Engineer: The target is a YwqK family antitoxin from Helicobacter.

Target sequence: MGFKKVKSKNAILSMILCSAASFSLLHADNLKECESEEDKKAGCIEKVYDDNGNLTMERPYKNGVLHGIGKMYYGSGILEAEMPVKNGKVEDIYKRYYESGSLSAEKAFKNGKAEGIGKQYYEDGNLGYEIPFKNDKREGVAKVYYPNGDIFAEIPYTNDKINGIVKFYDKGKKLVW

Starting binder: MKEFIEKIKEAAKEQGVPSEVVEELLKKAIKATRGDSKEDVLLNFLIRLFAKGKSKKVLIKVFRYVEKNEN

Analyst: All structures and binding effects here are computed, not measured.

Engineer: What does Ala32→Leu in the binder's second helix do?

Analyst: Predicted binding is about the same, so the starting design remains the running best. Leucine keeps the backbone hydrogen bond to target Arg96 and reaches target Tyr98. Contacts also appear elsewhere, including a salt bridge from binder Lys28 to target Glu123, but bring no clear benefit.

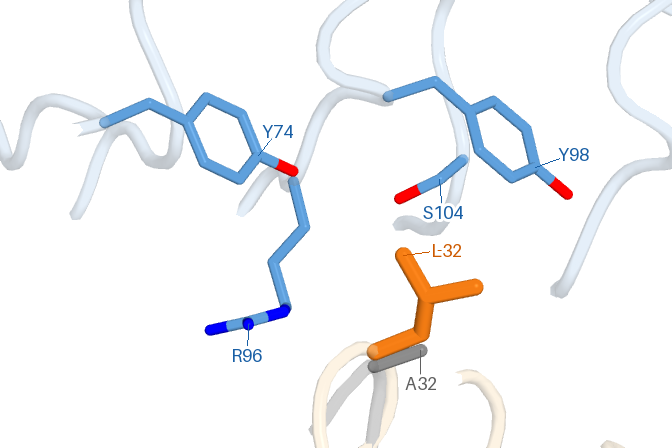
Ala32→Leu, with the old side chain gray, the new one orange, and target residues including Arg96 and Tyr98 blue. Here and below, any dashes link polar atoms that lie close in one sampled model; the discussion ignores those that don't recur across predictions.

Engineer: And Asp40→Glu, in helix 3?

Analyst: Predicted binding is stronger, making this the running best. Aspartate pairs with target Arg138 and makes a backbone hydrogen bond to target Tyr129. Glutamate instead pairs with target Lys107 and rests against target Ile131. Its extra methylene probably carries the charge to a better spot.

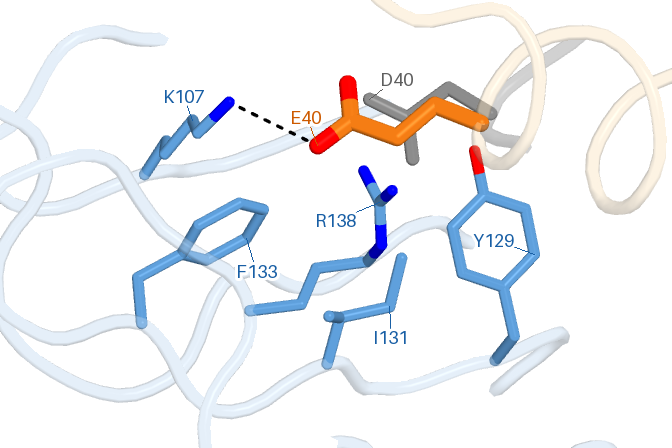
Asp40→Glu among target Lys107, Tyr129, Ile131 and Arg138.

Engineer: What about Arg34→Gly, in the loop after helix 2?

Analyst: This mutant has much weaker predicted binding and is dropped. The arginine only grazes target Tyr94 and Arg96, but with glycine, binder Lys31 and Ala32 lose their backbone hydrogen bonds to target Arg96. A more flexible loop may unsettle the neighboring helix end.

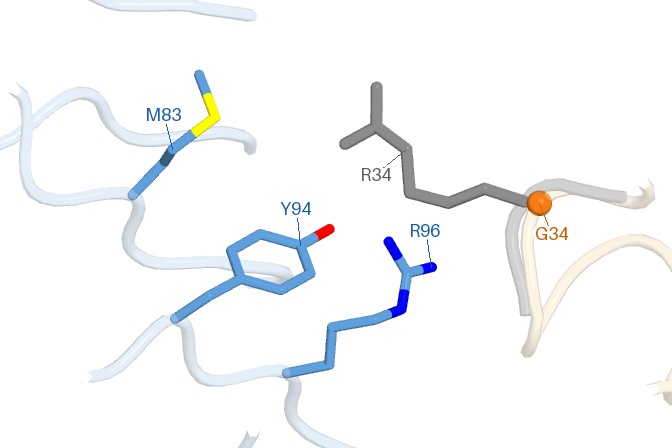
Arg34→Gly near target Tyr94 and Arg96.

Engineer: How does Lys31→Arg in helix 2 fare?

Analyst: It gives stronger predicted binding and joins Glu40 in the running best. The backbone bond to target Arg96 persists, and arginine adds a salt bridge to target Glu80, plausibly through its longer reach and broad charged tip.

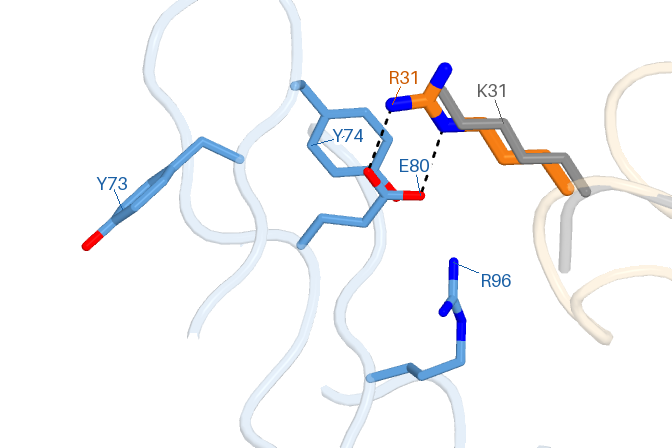
Lys31→Arg beside target Tyr74, Glu80 and Arg96.

Engineer: What happens with Glu40→His?

Analyst: Predicted binding is much weaker, so glutamate stays. Histidine lies against target Tyr129 and Ile131, but the salt bridge to target Lys107 is gone. Ring contact apparently cannot replace the negative charge.

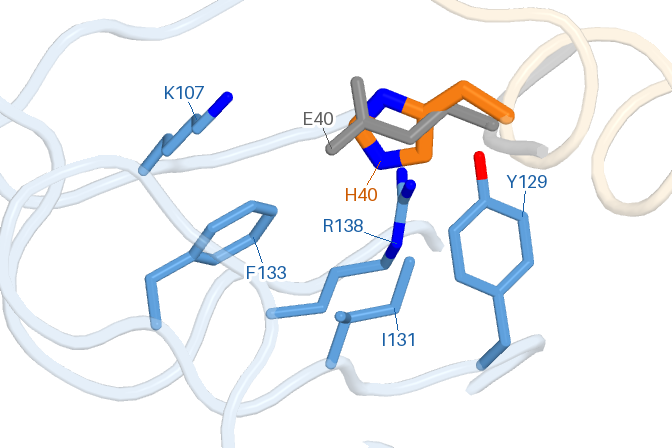
Glu40→His with target Lys107, Tyr129 and Ile131.

Engineer: Suppose Ala32→Leu comes with Phe50→Leu in helix 3, plus Leu59→Val and Ile60→Val in helix 4?

Analyst: Together they make predicted binding stronger, and all four enter the running best. Leu50 loses phenylalanine's contact with target Tyr122 but keeps target Tyr146, Pro147 and Phe152. Both valines still meet target Phe152, and Val60 retains target Phe168, so smaller hydrophobic groups seem sufficient for this aromatic patch. Binder Leu32 and Lys28 gain contact with target Tyr98, and Lys28 pairs with target Glu123. No single change can take credit, and Ala32→Leu alone is neutral in the starting design.

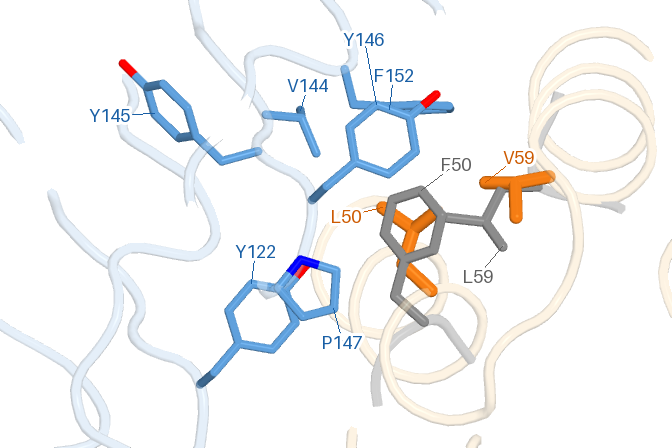
Phe50→Leu and Leu59→Val near target Tyr122, Tyr146, Pro147 and Phe152.

Engineer: What does Val60→Glu do?

Analyst: Predicted binding hardly moves, and valine stays. Glutamate touches target Phe168 but no longer Phe152, while binder Lys56 loses its salt bridge to target Asp170. The contacts don't explain this tolerance.

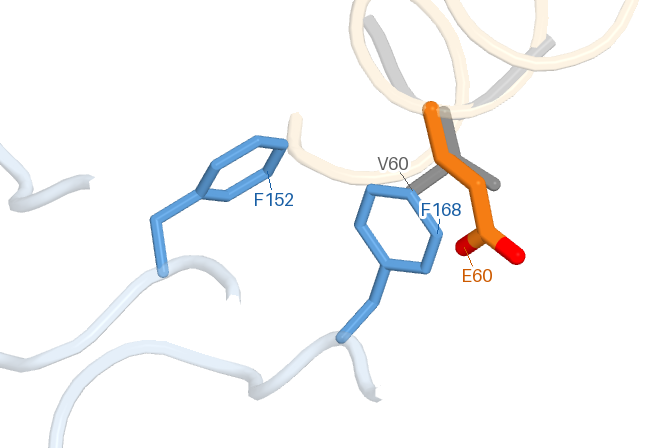
Val60→Glu beside target Phe152 and Phe168.

Engineer: And Arg64→Glu, further along helix 4?

Analyst: It leaves predicted binding essentially unchanged and isn't kept. Either side chain merely brushes target Phe168, which may be why reversing the charge matters little.

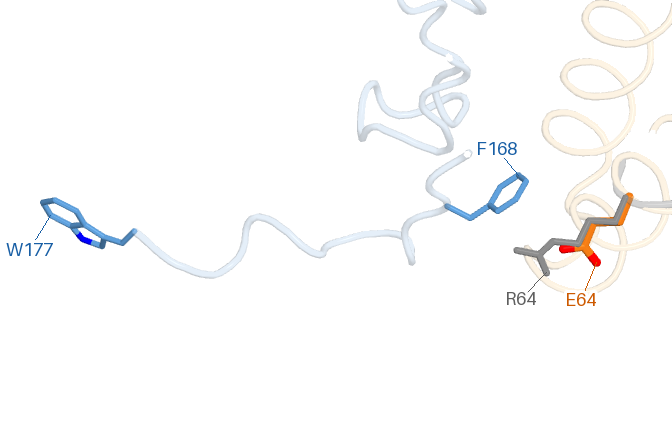
Arg64→Glu near target Phe168 and Trp177.

Engineer: How about Leu32→Phe, Asp36→Ile, Asn44→Gln and Val59→Ile together?

Analyst: Predicted binding is far weaker, and the running best stands. Phe32 leaves target Tyr98 for target Arg96, Ser104, Ala105 and Gln120, and binder positions 31 and 32 lose their backbone bonds to that arginine. In the loop, Ile36 forfeits aspartate's salt bridge to target Lys107. Gln44 in helix 3 adds a hydrogen bond to target Tyr129, and Ile59 still meets target Phe152. The lost polar contacts may dominate, but no change is isolated.

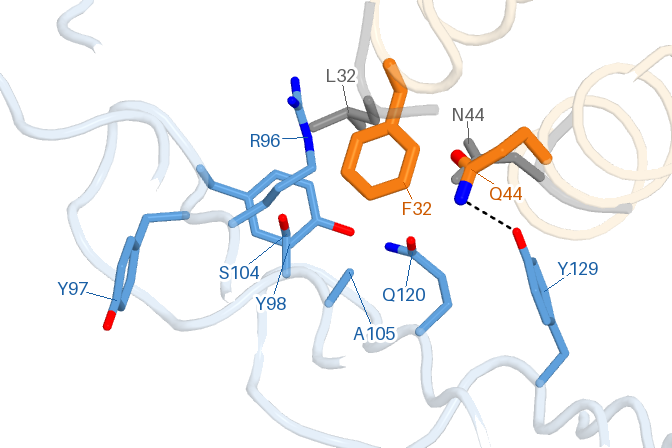
Leu32→Phe and Asn44→Gln among target Arg96, Tyr98, Gln120 and Tyr129.

Engineer: What comes of Arg34→His, Asp36→Leu, Lys56→Arg and Phe63→Met?

Analyst: The mutant is predicted to bind more weakly and is set aside. The loop changes remove salt bridges from position 34 to target Glu80 and from 36 to target Lys107. In helix 4, Arg56 still pairs with target Asp170 but leaves target Phe168 and Tyr169, while Met63 loses target Val166. Any of these losses could contribute.

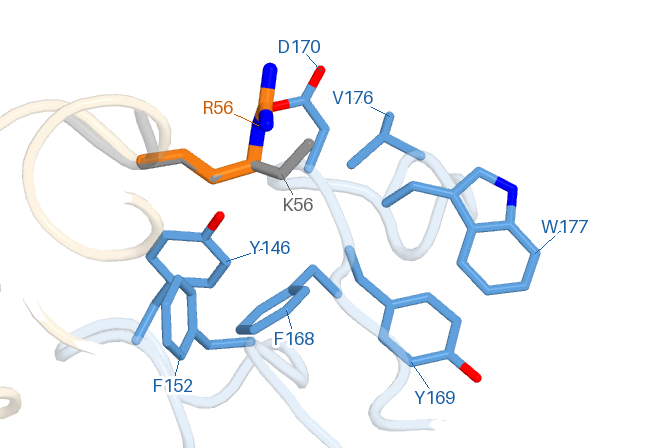
Lys56→Arg with target Phe152, Phe168, Tyr169 and Asp170.

Engineer: What about Arg64→Gln?

Analyst: Predicted binding is comparable, so arginine remains. Glutamine has the same glancing contact with target Phe168, suggesting a peripheral position.

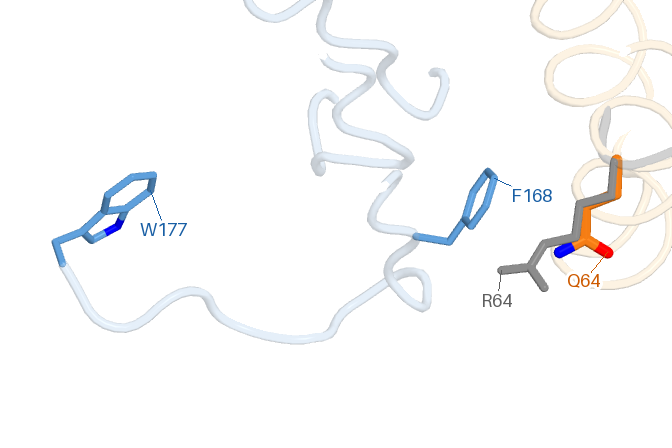
Arg64→Gln near target Phe168 and Trp177.

Engineer: And Lys28→Leu, Arg31→Tyr, Val60→Ile and Arg64→Lys?

Analyst: That combination has weaker predicted binding and isn't carried forward. Leu28 gives up target Tyr98 and the salt bridge to target Glu123. Tyr31 hydrogen-bonds to target Glu80 but lacks arginine's charge. Ile60 keeps valine's partners and Lys64 reaches target Trp177, while binder Lys56 loses its aromatic contacts. Removing positive charges opposite the target's glutamates is one plausible cause.

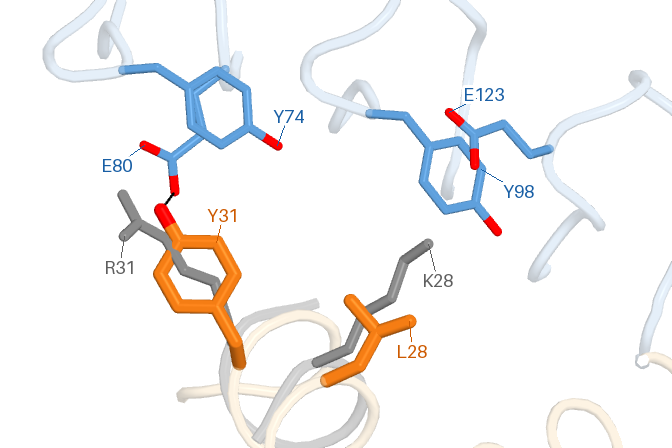
Arg31→Tyr and Lys28→Leu beside target Tyr74, Glu80, Tyr98 and Glu123.

Engineer: How do Arg34→His, Glu40→Ile, Ala51→Tyr and Arg64→Tyr fare?

Analyst: Predicted binding is much weaker, and none is kept. The mutant has no reliable placement, so its contacts are unknown. In the running best, Arg34 and Glu40 pair with target Glu80 and Lys107, and Ala51 sits against target Tyr122. Lost charges or crowding could be responsible.

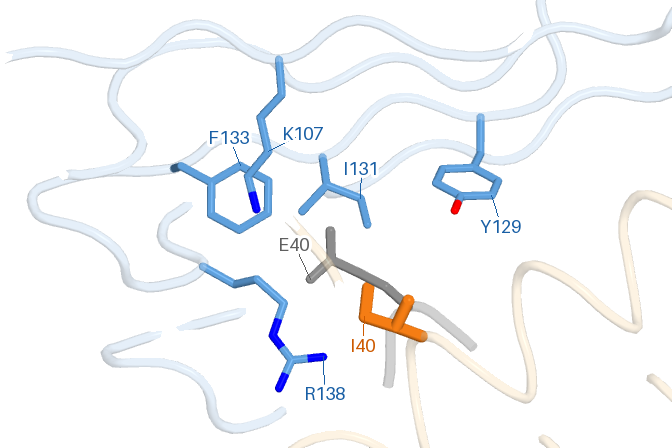
Glu40→Ile with target Lys107, Ile131 and Phe133.

Engineer: What does Glu40→Trp do alone?

Analyst: It makes predicted binding far weaker, so Glu40 stays. Tryptophan spreads across target Lys107, Gly118, Tyr129, Ile131 and Phe133 but cannot form glutamate's salt bridge. As with histidine, charge seems more valuable here than a ring's surface.

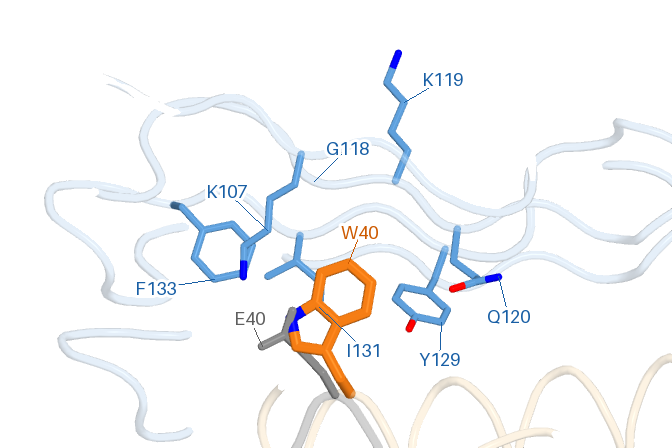
Glu40→Trp among target Lys107, Tyr129, Ile131 and Phe133.

Engineer: What about Ser37→Val, Leu43→Arg, Leu50→Glu and Val60→Tyr?

Analyst: Much weaker predicted binding rules this mutant out. Its position on the target is uncertain, leaving only the old contacts as clues. Valine cannot make serine's side-chain hydrogen bond to target Arg138. Leu43 normally lies on target Tyr129 and Ile131, and Leu50 on target Tyr146, Pro147 and Phe152. Burying charges there is probably costly, and Tyr60 may add crowding.

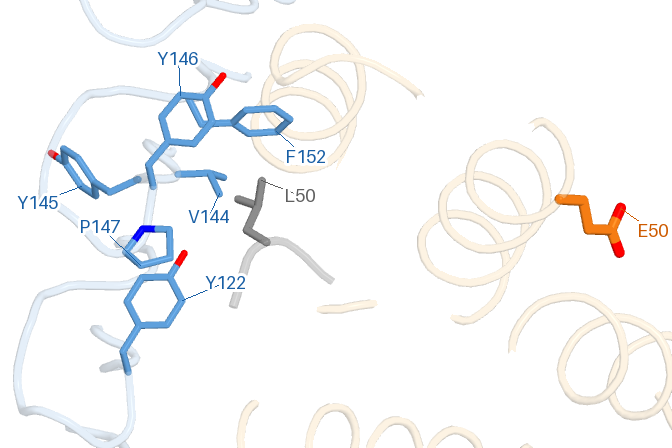
Leu50→Glu, overlaid on the earlier design's pose, near target Tyr146, Pro147 and Phe152.

Engineer: And Thr33→Met, Glu39→Leu, Leu43→Thr and Asn44→Trp?

Analyst: Predicted binding is far weaker, leaving the running best in place. No dependable bound arrangement emerges. Thr33 only skims the target, but Glu39 and Asn44 hydrogen-bond to target Tyr157 and Gln120, respectively. Replacing them while shrinking Leu43 may spoil the fit of helix 3.

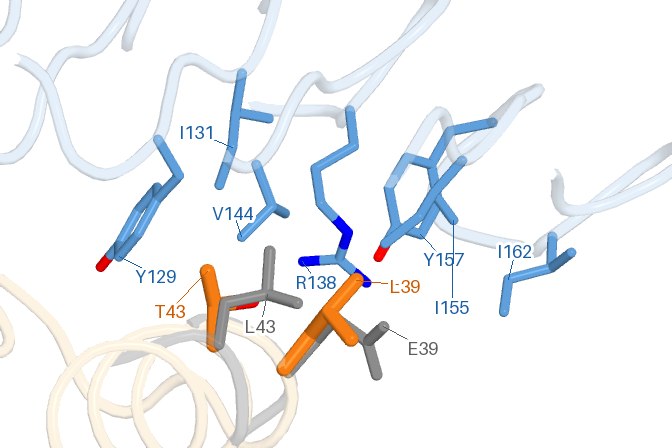
Leu43→Thr and Glu39→Leu, overlaid on the earlier design's pose, near target Tyr129, Ile131, Arg138 and Tyr157.

Engineer: What happens with Phe63→Tyr?

Analyst: Predicted binding stays level, and phenylalanine is retained. Both rings rest on target Ile155, Val166 and Phe168, so the hydroxyl seems tolerated, although binder Glu67 loses touch with target Ile162.

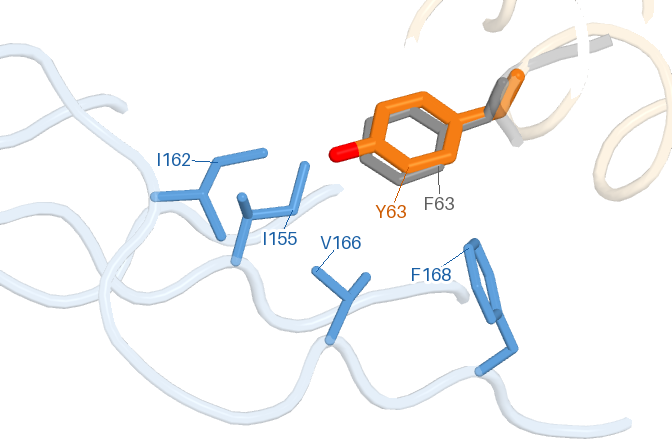
Phe63→Tyr beside target Ile155, Ile162, Val166 and Phe168.

Engineer: Which design is best overall?

Analyst: The one carrying Lys31→Arg, Ala32→Leu, Asp40→Glu, Phe50→Leu, Leu59→Val and Ile60→Val. Its predicted binding is much stronger than the starting design's, and its interface is modelled with confidence.

Final binder: MKEFIEKIKEAAKEQGVPSEVVEELLKKAIRLTRGDSKEEVLLNFLIRLLAKGKSKKVVVKVFRYVEKNEN

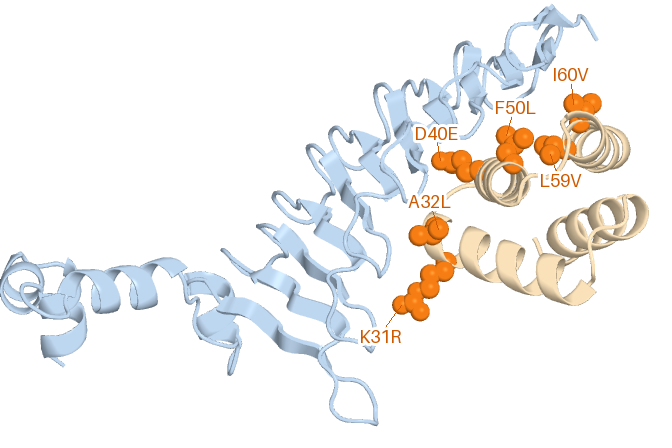
The final complex, with the target pale blue, the binder pale orange, and side chains that differ from the start as orange spheres.

Engineer: What does this target want from a binder?

Analyst: The predictions favor hydrophobic side chains along its strands and adjoining loops. Binder Leu43 and Ile47 cover target Tyr129, while Leu50, Val59, Val60 and Phe63 cover the patch around target Phe152 and Phe168. Modest aliphatic groups suffice at 50, 59 and 60, and phenylalanine or tyrosine suits 63.

Around that core, they favor matched charges. The clearest cases are binder Glu40 opposite target Lys107 and binder Arg31 opposite target Glu80. Binder Arg34 is also worth keeping, as are the backbone bonds to target Arg96. Support for the salt bridges of binder Lys28, Asp36 and Lys56, and the hydrogen bonds of Ser37, Glu39 and Asn44, is less direct because those residues change only in groups. Position 64 is permissive.

The predictions argue against histidine or tryptophan at 40, glycine at 34 and, more tentatively, charges at 43 and 50, although 60 tolerates glutamate.